Engineer: The target is the ribosome assembly RNA-binding protein YhbY from Bacillota: MLTSKQRSNLKSIAANLDPVAQCGKNGIGENMVKSLSDALEARELIKVNVLTNAEDDAKSLGAELATALRAECVAVIGRKVILYRRSSRKDFKHIEF

The starting binder is a nanobody: QVQLQESGGGLVQAGGSLRLSCAASGHTLGLFAMGWFRQAPGKEREFVGAIRLARGTTSYADSVKDRFTISRDNAKNTVYLEMNNLKPEDTAVYYCAASATWTRDLSGASQYGYWGQGTQVTVSS

Modelled complex:
Amino acid sequence: MLTSKQRSNLKSIAANLDPVAQCGKNGIGENMVKSLSDALEARELIKVNVLTNAEDDAKSLGAELATALRAECVAVIGRKVILYRRSSRKDFKHIEF
Amino acid sequence: QVQLQESGGGLVQAGGSLRLSCAASGHTLGLFAMGWFRQAPGKEREFVGAIRLARGTTSYADSVKDRFTISRDNAKNTVYLEMNNLKPEDTAVYYCAASATWTRDLSGASQYGYWGQGTQVTVSS
Repeated sequence: MLTSKQRSNLKSIAANLDPVAQCGKNGIGENMVKSLSDALEARELIKVNVLTNAEDDAKSLGAELATALRAECVAVIGRKVILYRRSSRKDFKHIEF
Repeated sequence: QVQLQESGGGLVQAGGSLRLSCAASGHTLGLFAMGWFRQAPGKEREFVGAIRLARGTTSYADSVKDRFTISRDNAKNTVYLEMNNLKPEDTAVYYCAASATWTRDLSGASQYGYWGQGTQVTVSS
């Protein structure tokens, strides 16, 4: 579980990221989940634009994505969800935060 | 691939209780929800209830609301169905299902890509 300082540091790093995907309008399919998992393995920290109806909470959907991906939900800013997961790739240069 | 294994079915008298378990194994990354369906002889498979794995939010069919409770143990990749005050009309094969797709409504069988083989529950009068 990330500390408040770790979350703040990861948010700062993520401020410069472009979203890797848009998802959520008609549900989130298996192909999208796999794509997001692959992106986490390659980058560890990603930004996802979450398209929801007005009744859905982007924070709630971010929590569901994080659980499904076994990732941390670093922050939700508007409709953008920031996810972190340490890469399992050998010799990966991990993000320092 | 996710494999689902139900257990805990059996014969019970009306008014009795049973607890079903569903263990998920294999590649369980990407699951959003698990649910329970049942099928009585000569009837279509019907929704019983479901649980969202992230927050444990549950939903139930009206016919079992207040009698059945779904819970989860994410560490064991297991979902439970506690059935109380059982009635003869609860007699069915109970199926566990898992969804790798996020949707708002969890009651449709088509939302679930993974299914167990089922466990028989028989409620005698």

Where do they meet?

Analyst: At target helices and neighbouring loops. Every structure and outcome here is a computer prediction, not a measurement. Numbering runs sequentially along each chain rather than following an antibody scheme.

In the binder's CDR1, Thr28 hydrogen-bonds to target Arg70, Leu29 rests against target Leu69 and Arg70, Gly30 pairs backbones with target Ala68, and Phe32 covers a largely nonpolar patch. In CDR2, Arg52 forms a salt bridge with target Glu64. In CDR3, Trp102 lies against target Ile28 and Leu61, while Arg104 pairs with target Asp56.

Engineer: Each round is compared with the best design so far, the parent sequence. What do L29R and R52I do?

Analyst: They are expected to hurt badly, and no reliable pose emerges. Arginine at binder position 29 would put a positive charge beside target Arg70, while isoleucine at 52 cannot keep the salt bridge to target Glu64. Either could be responsible.

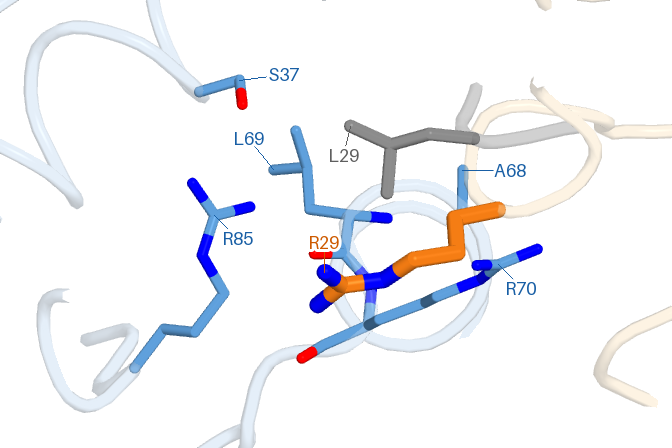
L29R is overlaid on the parent's pose near target Leu69 and Arg70, with the old side chain gray, the new one orange and target residues blue. The close-ups each come from a single predicted structure, whose polar contacts are dashed; some don't hold up in repeat predictions, and the text doesn't count them.

Engineer: What about A100T, T101S and W102Y in CDR3?

Analyst: These are expected to help, and all three enter the parent sequence. Binder Thr100 adds a hydrogen bond to target Glu30, which alanine only leaned on, while position 101 stays peripheral. Tyr102 keeps the backbone bond to target Ile28 and hydrogen-bonds to target Asp56 instead of Glu64. Binder Arg55 also takes over the Glu64 salt bridge from Arg52. Hydroxyls plausibly suit these acidic partners, though no single mutation can be credited.

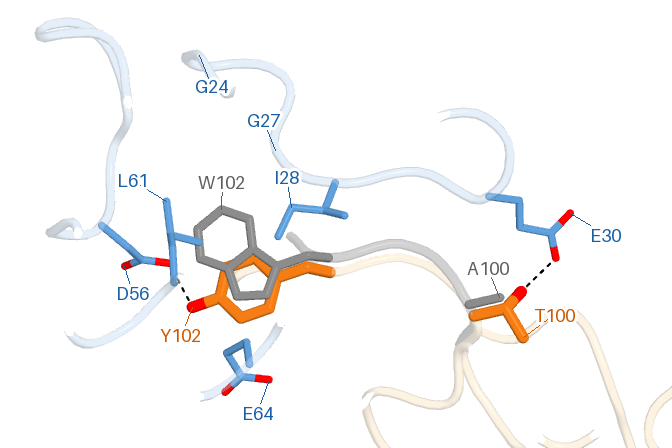
W102Y and A100T are shown with target Ile28, Glu30, Asp56, Leu61 and Glu64.

Engineer: How do L29I, R55S and S99I fare?

Analyst: The set is expected to help and is carried forward. Binder Ile29 meets target Leu69 and Arg70 as leucine did, and position 99 has no lasting contact before or after. Ser55 gives up target Glu64, and binder Arg52 regains that bridge. Binder Tyr102 loses target Asp56, however, and Arg104 loses its packing against target Glu55, so the contacts do not readily explain the gain.

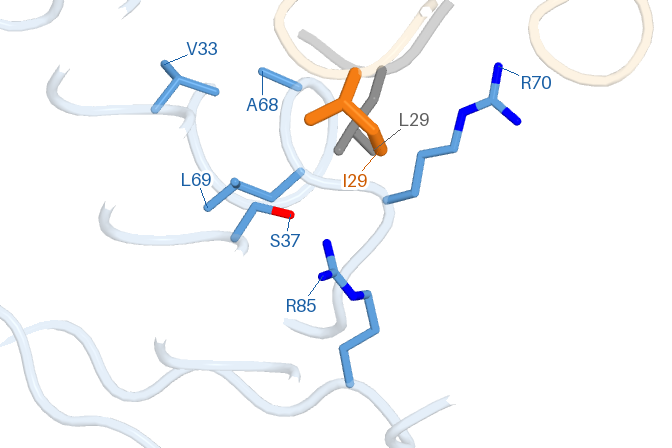
L29I is shown beside target Ala68, Leu69 and Arg70.

Engineer: And A54N with T100H?

Analyst: That pair is expected to hurt severely, leaving the binding pose uncertain. Binder Ala54 sits against target Glu64 and Thr67, and Thr100 bonds to target Glu30. Both replacements are larger, so crowding is a reasonable guess.

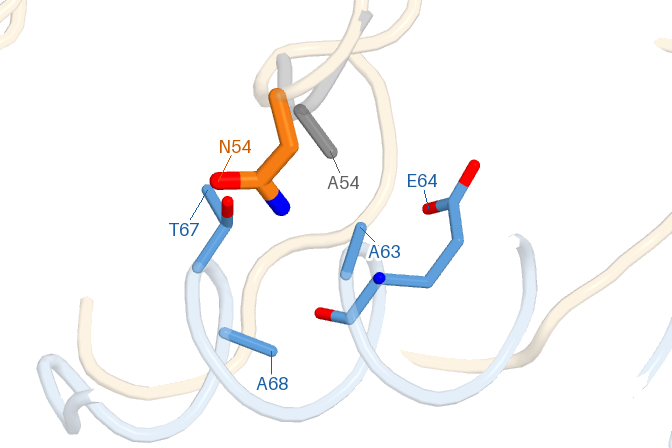
A54N is overlaid on the parent's pose near target Ala63, Glu64 and Thr67.

Engineer: What happens with S110E and G113A?

Analyst: They are expected to make little difference, so the parent sequence stays. Neither CDR3 position has a steady target contact beforehand. Afterwards Glu110 still has none and Ala113 merely grazes target Glu30, which fits their lying outside the main interface.

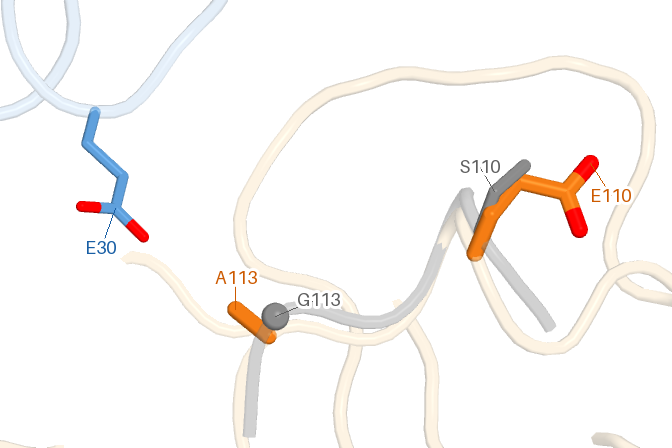
G113A and S110E are shown with target Glu30.

Engineer: What about A54S, Y102W and R104E?

Analyst: Together they are expected to hurt greatly, with no dependable pose. Binder Arg104 now lies near the like charge of target Lys25, but glutamate could be repelled in turn by the target's Glu55 and Asp56. Serine adds polarity where binder Ala54 packs, and tryptophan adds bulk at 102. Tryptophan fits in the starting design, so it is not an obvious cause by itself.

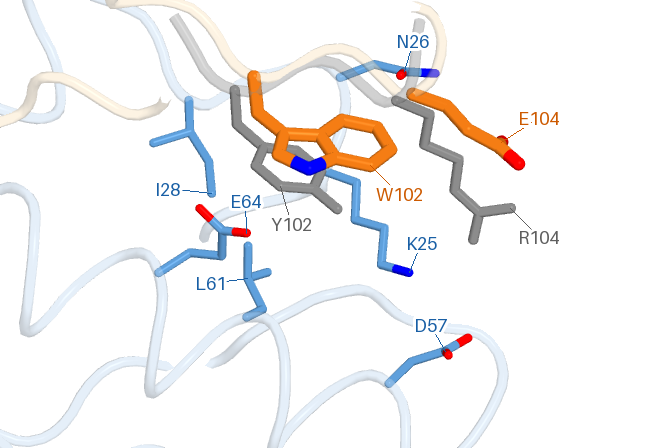
Y102W and R104E are overlaid on the parent's pose near target Lys25, Ile28, Asp57 and Leu61.

Engineer: How about T28K, Y102F and Y114N?

Analyst: This round is expected to hurt. Binder Lys28 touches target Arg70 but lacks threonine's hydrogen bond and brings a like charge. Phe102 keeps the backbone bond and most of the ring's packing, losing target Lys25, while Asn114 drops a faint contact with target Glu30. New packing between binder Ser101 and target Gly29 apparently does not compensate.

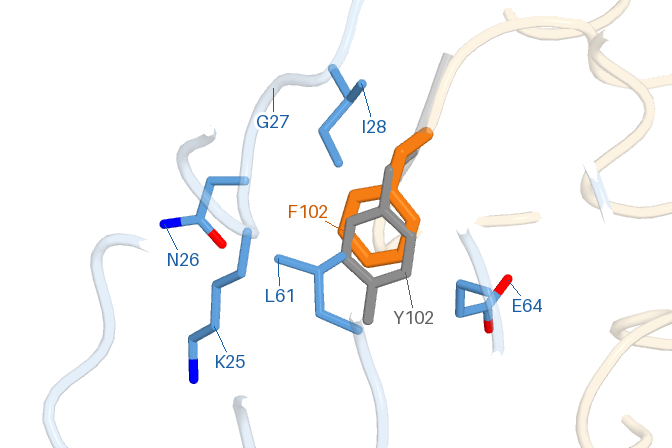
Y102F is shown among target Lys25, Ile28, Leu61 and Glu64.

Engineer: What comes of T28W, R52H and S101E?

Analyst: They are expected to hurt a great deal, and the binder cannot be placed with confidence. The mutations would remove the side chains that bond to target Arg70 and bridge to target Glu64. Binder Glu101 would also bring a negative charge near target Glu30, giving another possible cause.

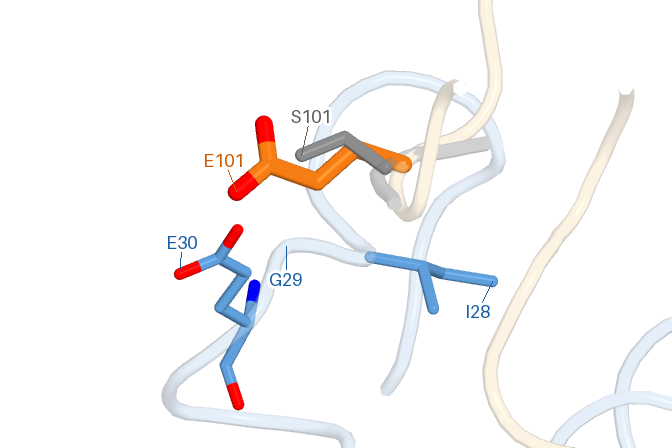
S101E is overlaid on the parent's pose beside target Ile28, Gly29 and Glu30.

Engineer: And S101V with R104H?

Analyst: The pair is expected to help, giving a new parent sequence. Binder Val101 settles against target Gly29, which serine only brushed. His104 packs against and hydrogen-bonds to target Glu55 and Asp56, replacing an arginine close to target Lys25. Binder Tyr102 also recovers its bond to target Asp56, and Arg52 adds packing against target Glu64. A closer CDR3 fit with less repulsion is the likely explanation.

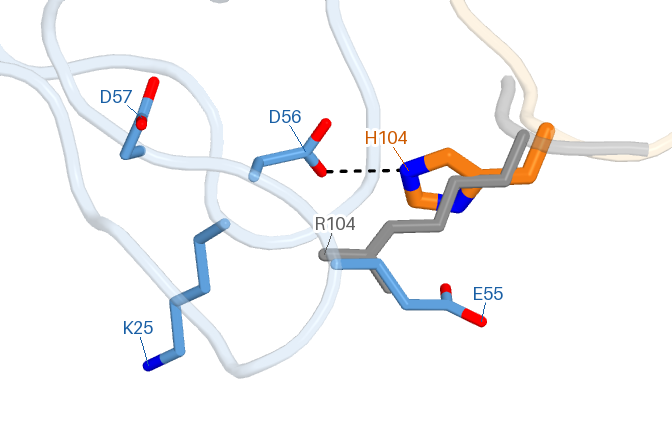
R104H is shown with target Lys25, Glu55, Asp56 and Asp57.

Engineer: What do I29E, F32P and T100P do?

Analyst: They are expected to hurt sharply, and no trustworthy pose results. Binder Glu29 puts a charge against target Leu69. Pro32 removes the ring covering target Ile28, Val33, Glu64 and Ala68, and Pro100 removes the hydroxyl near target Glu30. The prolines may also distort their loops.

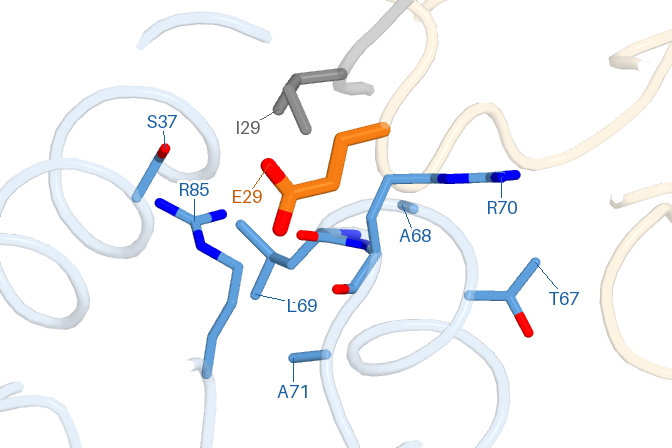
I29E is overlaid on the parent's pose near target Leu69, Arg70 and Arg85.

Engineer: What about G30P, L31I and F32Y, all in CDR1?

Analyst: This combination is expected to hurt badly, with the pose unresolved. Proline lacks an amide hydrogen and restricts the backbone, so it could break binder Gly30's bond to target Ala68. Tyr32 adds a hydroxyl to a mostly nonpolar contact. Binder Leu31 hardly reaches the target, though changing it might reshape the loop.

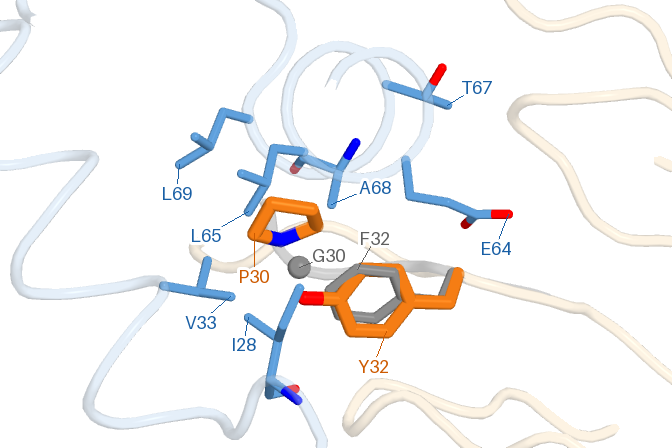
F32Y and G30P are overlaid on the parent's pose near target Ile28, Val33 and Ala68.

Engineer: How do F32R, T100K and H104N fare?

Analyst: They are expected to hurt heavily, and there is no reliable complex to inspect. Binder Lys100 might seem a match for target Glu30, but it is much longer than the threonine bonded there. Arg32 would bring charge to the patch around target Val33, and Asn104 may not reproduce histidine's contacts with target Glu55 and Asp56.

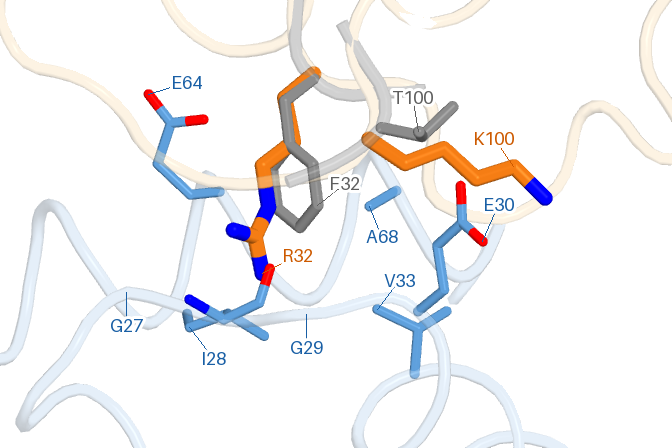
F32R and T100K are overlaid on the parent's pose near target Ile28, Glu30, Val33 and Ala68.

Engineer: And F32N with Y102H?

Analyst: These are expected to hurt severely, leaving no convincing pose. Both original binder rings lie against target Ile28 and Glu64. Smaller, more polar replacements probably cover that surface poorly, and histidine may fall short of target Asp56.

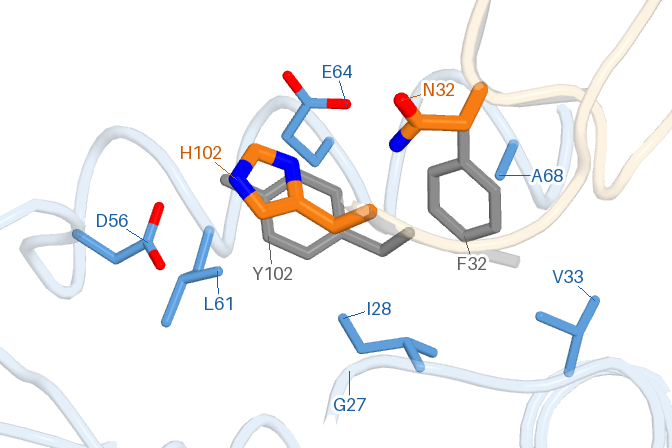
Y102H and F32N are overlaid on the parent's pose near target Ile28, Val33, Asp56 and Glu64.

Engineer: What about R52F and Y102F?

Analyst: The two are expected to hurt greatly, and the binder's placement is uncertain. Phenylalanine can supply neither binder Arg52's salt bridge to target Glu64 nor Tyr102's hydrogen bond to target Asp56. An earlier Phe102 variant keeps its pose, which casts suspicion on R52F without isolating it.

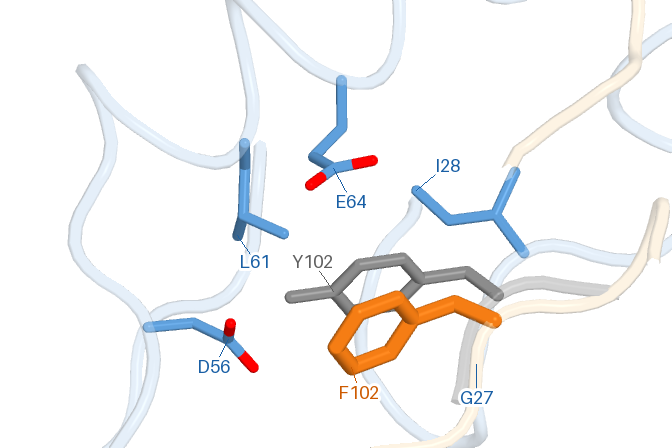
Y102F is overlaid on the parent's pose near target Ile28, Asp56, Leu61 and Glu64.

Engineer: What happens with I29F and Y102R?

Analyst: They are expected to hurt by a wide margin. Binder Arg102 keeps the backbone bond to target Ile28 and even forms salt bridges with target Asp56 and Glu64. But binder Phe29 loses target Leu69, framework Asn74 loses its backbone hydrogen bond to target Arg70, and Arg52 loses packing against target Glu64. The bulkier residue at 29 may shift CDR1, or partly burying arginine may cost more than its bridges return.

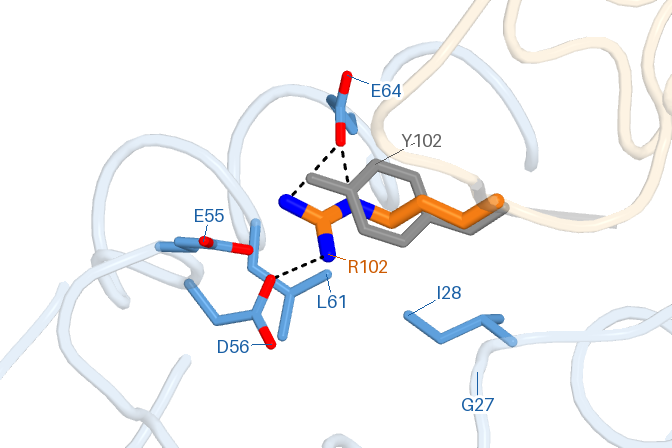
Y102R is shown with target Ile28, Asp56, Leu61 and Glu64.

Engineer: How about I29R, G30S and L53V?

Analyst: That set is expected to hurt badly, without a dependable pose. Binder Arg29 would again face target Arg70, and Ser30 adds a side chain where glycine approaches the backbone of target Ala68. Binder Leu53 only skims target Thr67, so its contacts explain little.

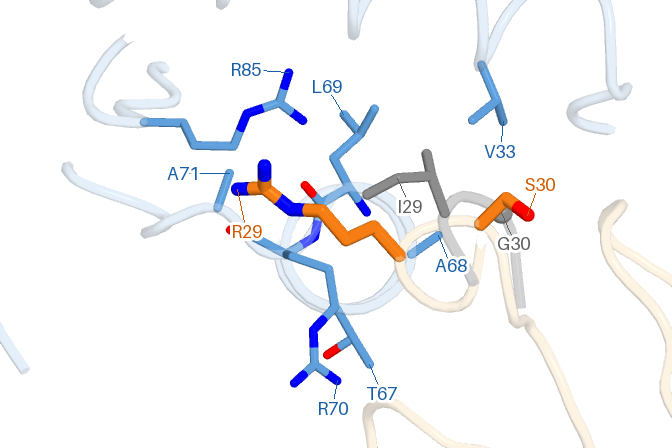
I29R and G30S are overlaid on the parent's pose near target Ala68, Leu69 and Arg70.

Engineer: What do A54R and Y114E do?

Analyst: They are expected to hurt sharply, and the pose is left in doubt. Binder Ala54 nestles against target Ala63, Glu64 and Thr67, where arginine may be too large despite its complementary charge. Glu114 would put an acid where tyrosine lightly touches target Glu30.

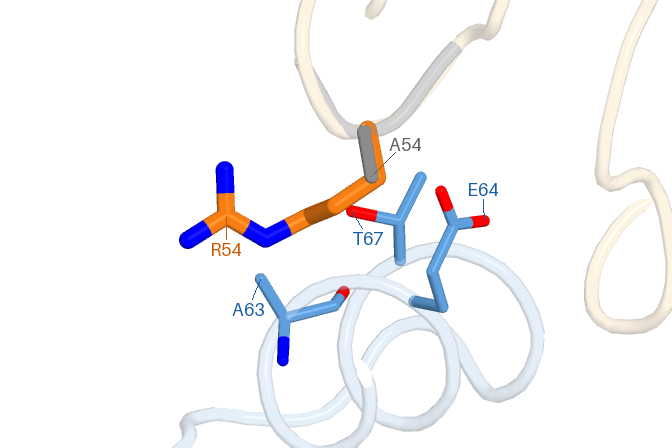
A54R is overlaid on the parent's pose beside target Ala63, Glu64 and Thr67.

Engineer: And G30D, T100V and Y114Q?

Analyst: These are expected to hurt a great deal, with no credible pose. Binder Asp30 may disturb the backbone pairing with target Ala68. Val100 keeps threonine's shape but has no hydroxyl for target Glu30, while Gln114 alters only a marginal contact. Their effects cannot be separated.

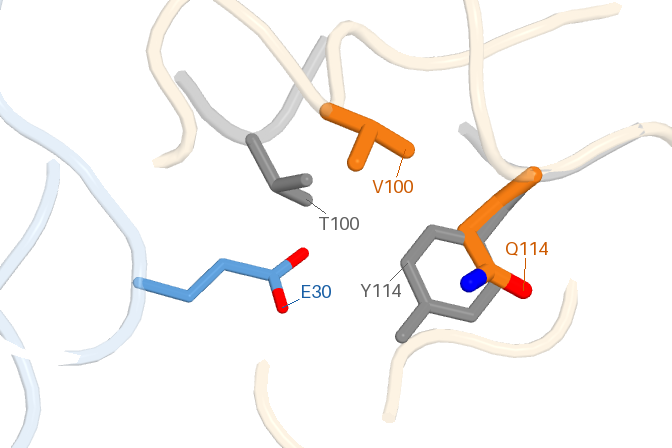
T100V and Y114Q are overlaid on the parent's pose near target Glu30.

Engineer: Which design is best overall?

Analyst: The one carrying L29I, R55S, S99I, A100T, T101V, W102Y and R104H relative to the start. It is predicted to bind far better than the starting nanobody, with a confidently modelled interface. Its sequence is: QVQLQESGGGLVQAGGSLRLSCAASGHTIGLFAMGWFRQAPGKEREFVGAIRLASGTTSYADSVKDRFTISRDNAKNTVYLEMNNLKPEDTAVYYCAAITVYTHDLSGASQYGYWGQGTQVTVSS

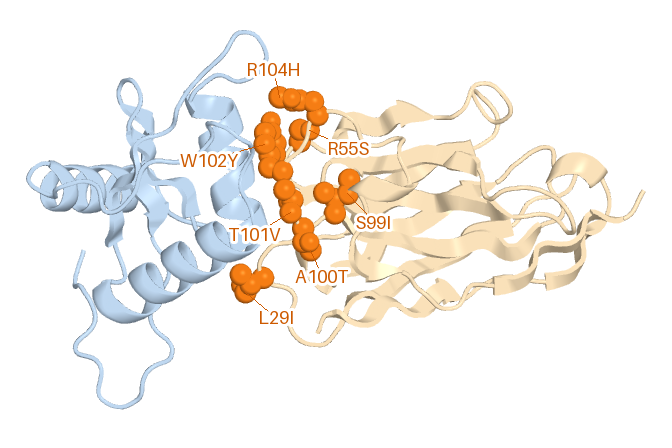
The whole final complex is shown with the target pale blue, the binder pale orange and side chains that differ from the start as orange spheres.

Engineer: What does this target want from a binder?

Analyst: The predictions favor nonpolar packing bordered by polar partners for the target's acids, though mutations come in groups, so individual preferences are inferences. In CDR1, they favor an aliphatic residue at 29 against target Leu69, glycine at 30 for backbone pairing with target Ala68, and phenylalanine at 32 over target Ile28 and Val33. In CDR2, they favor Arg52 for target Glu64 and a small Ala54 against the helix. Framework Asn74 and Asn77 add hydrogen bonds to target Arg70.

In CDR3, the favored set is Thr100 for target Glu30, Val101 against target Gly29, Tyr102 spanning target Ile28, Leu61 and Asp56, and His104 for target Glu55 and Asp56. The predictions disfavor combinations that put charge or bulk at binder positions 29, 30, 54 or 100, introduce prolines at contacts, remove Arg52 or the rings at 32 and 102, or bring acids near the target's acidic residues.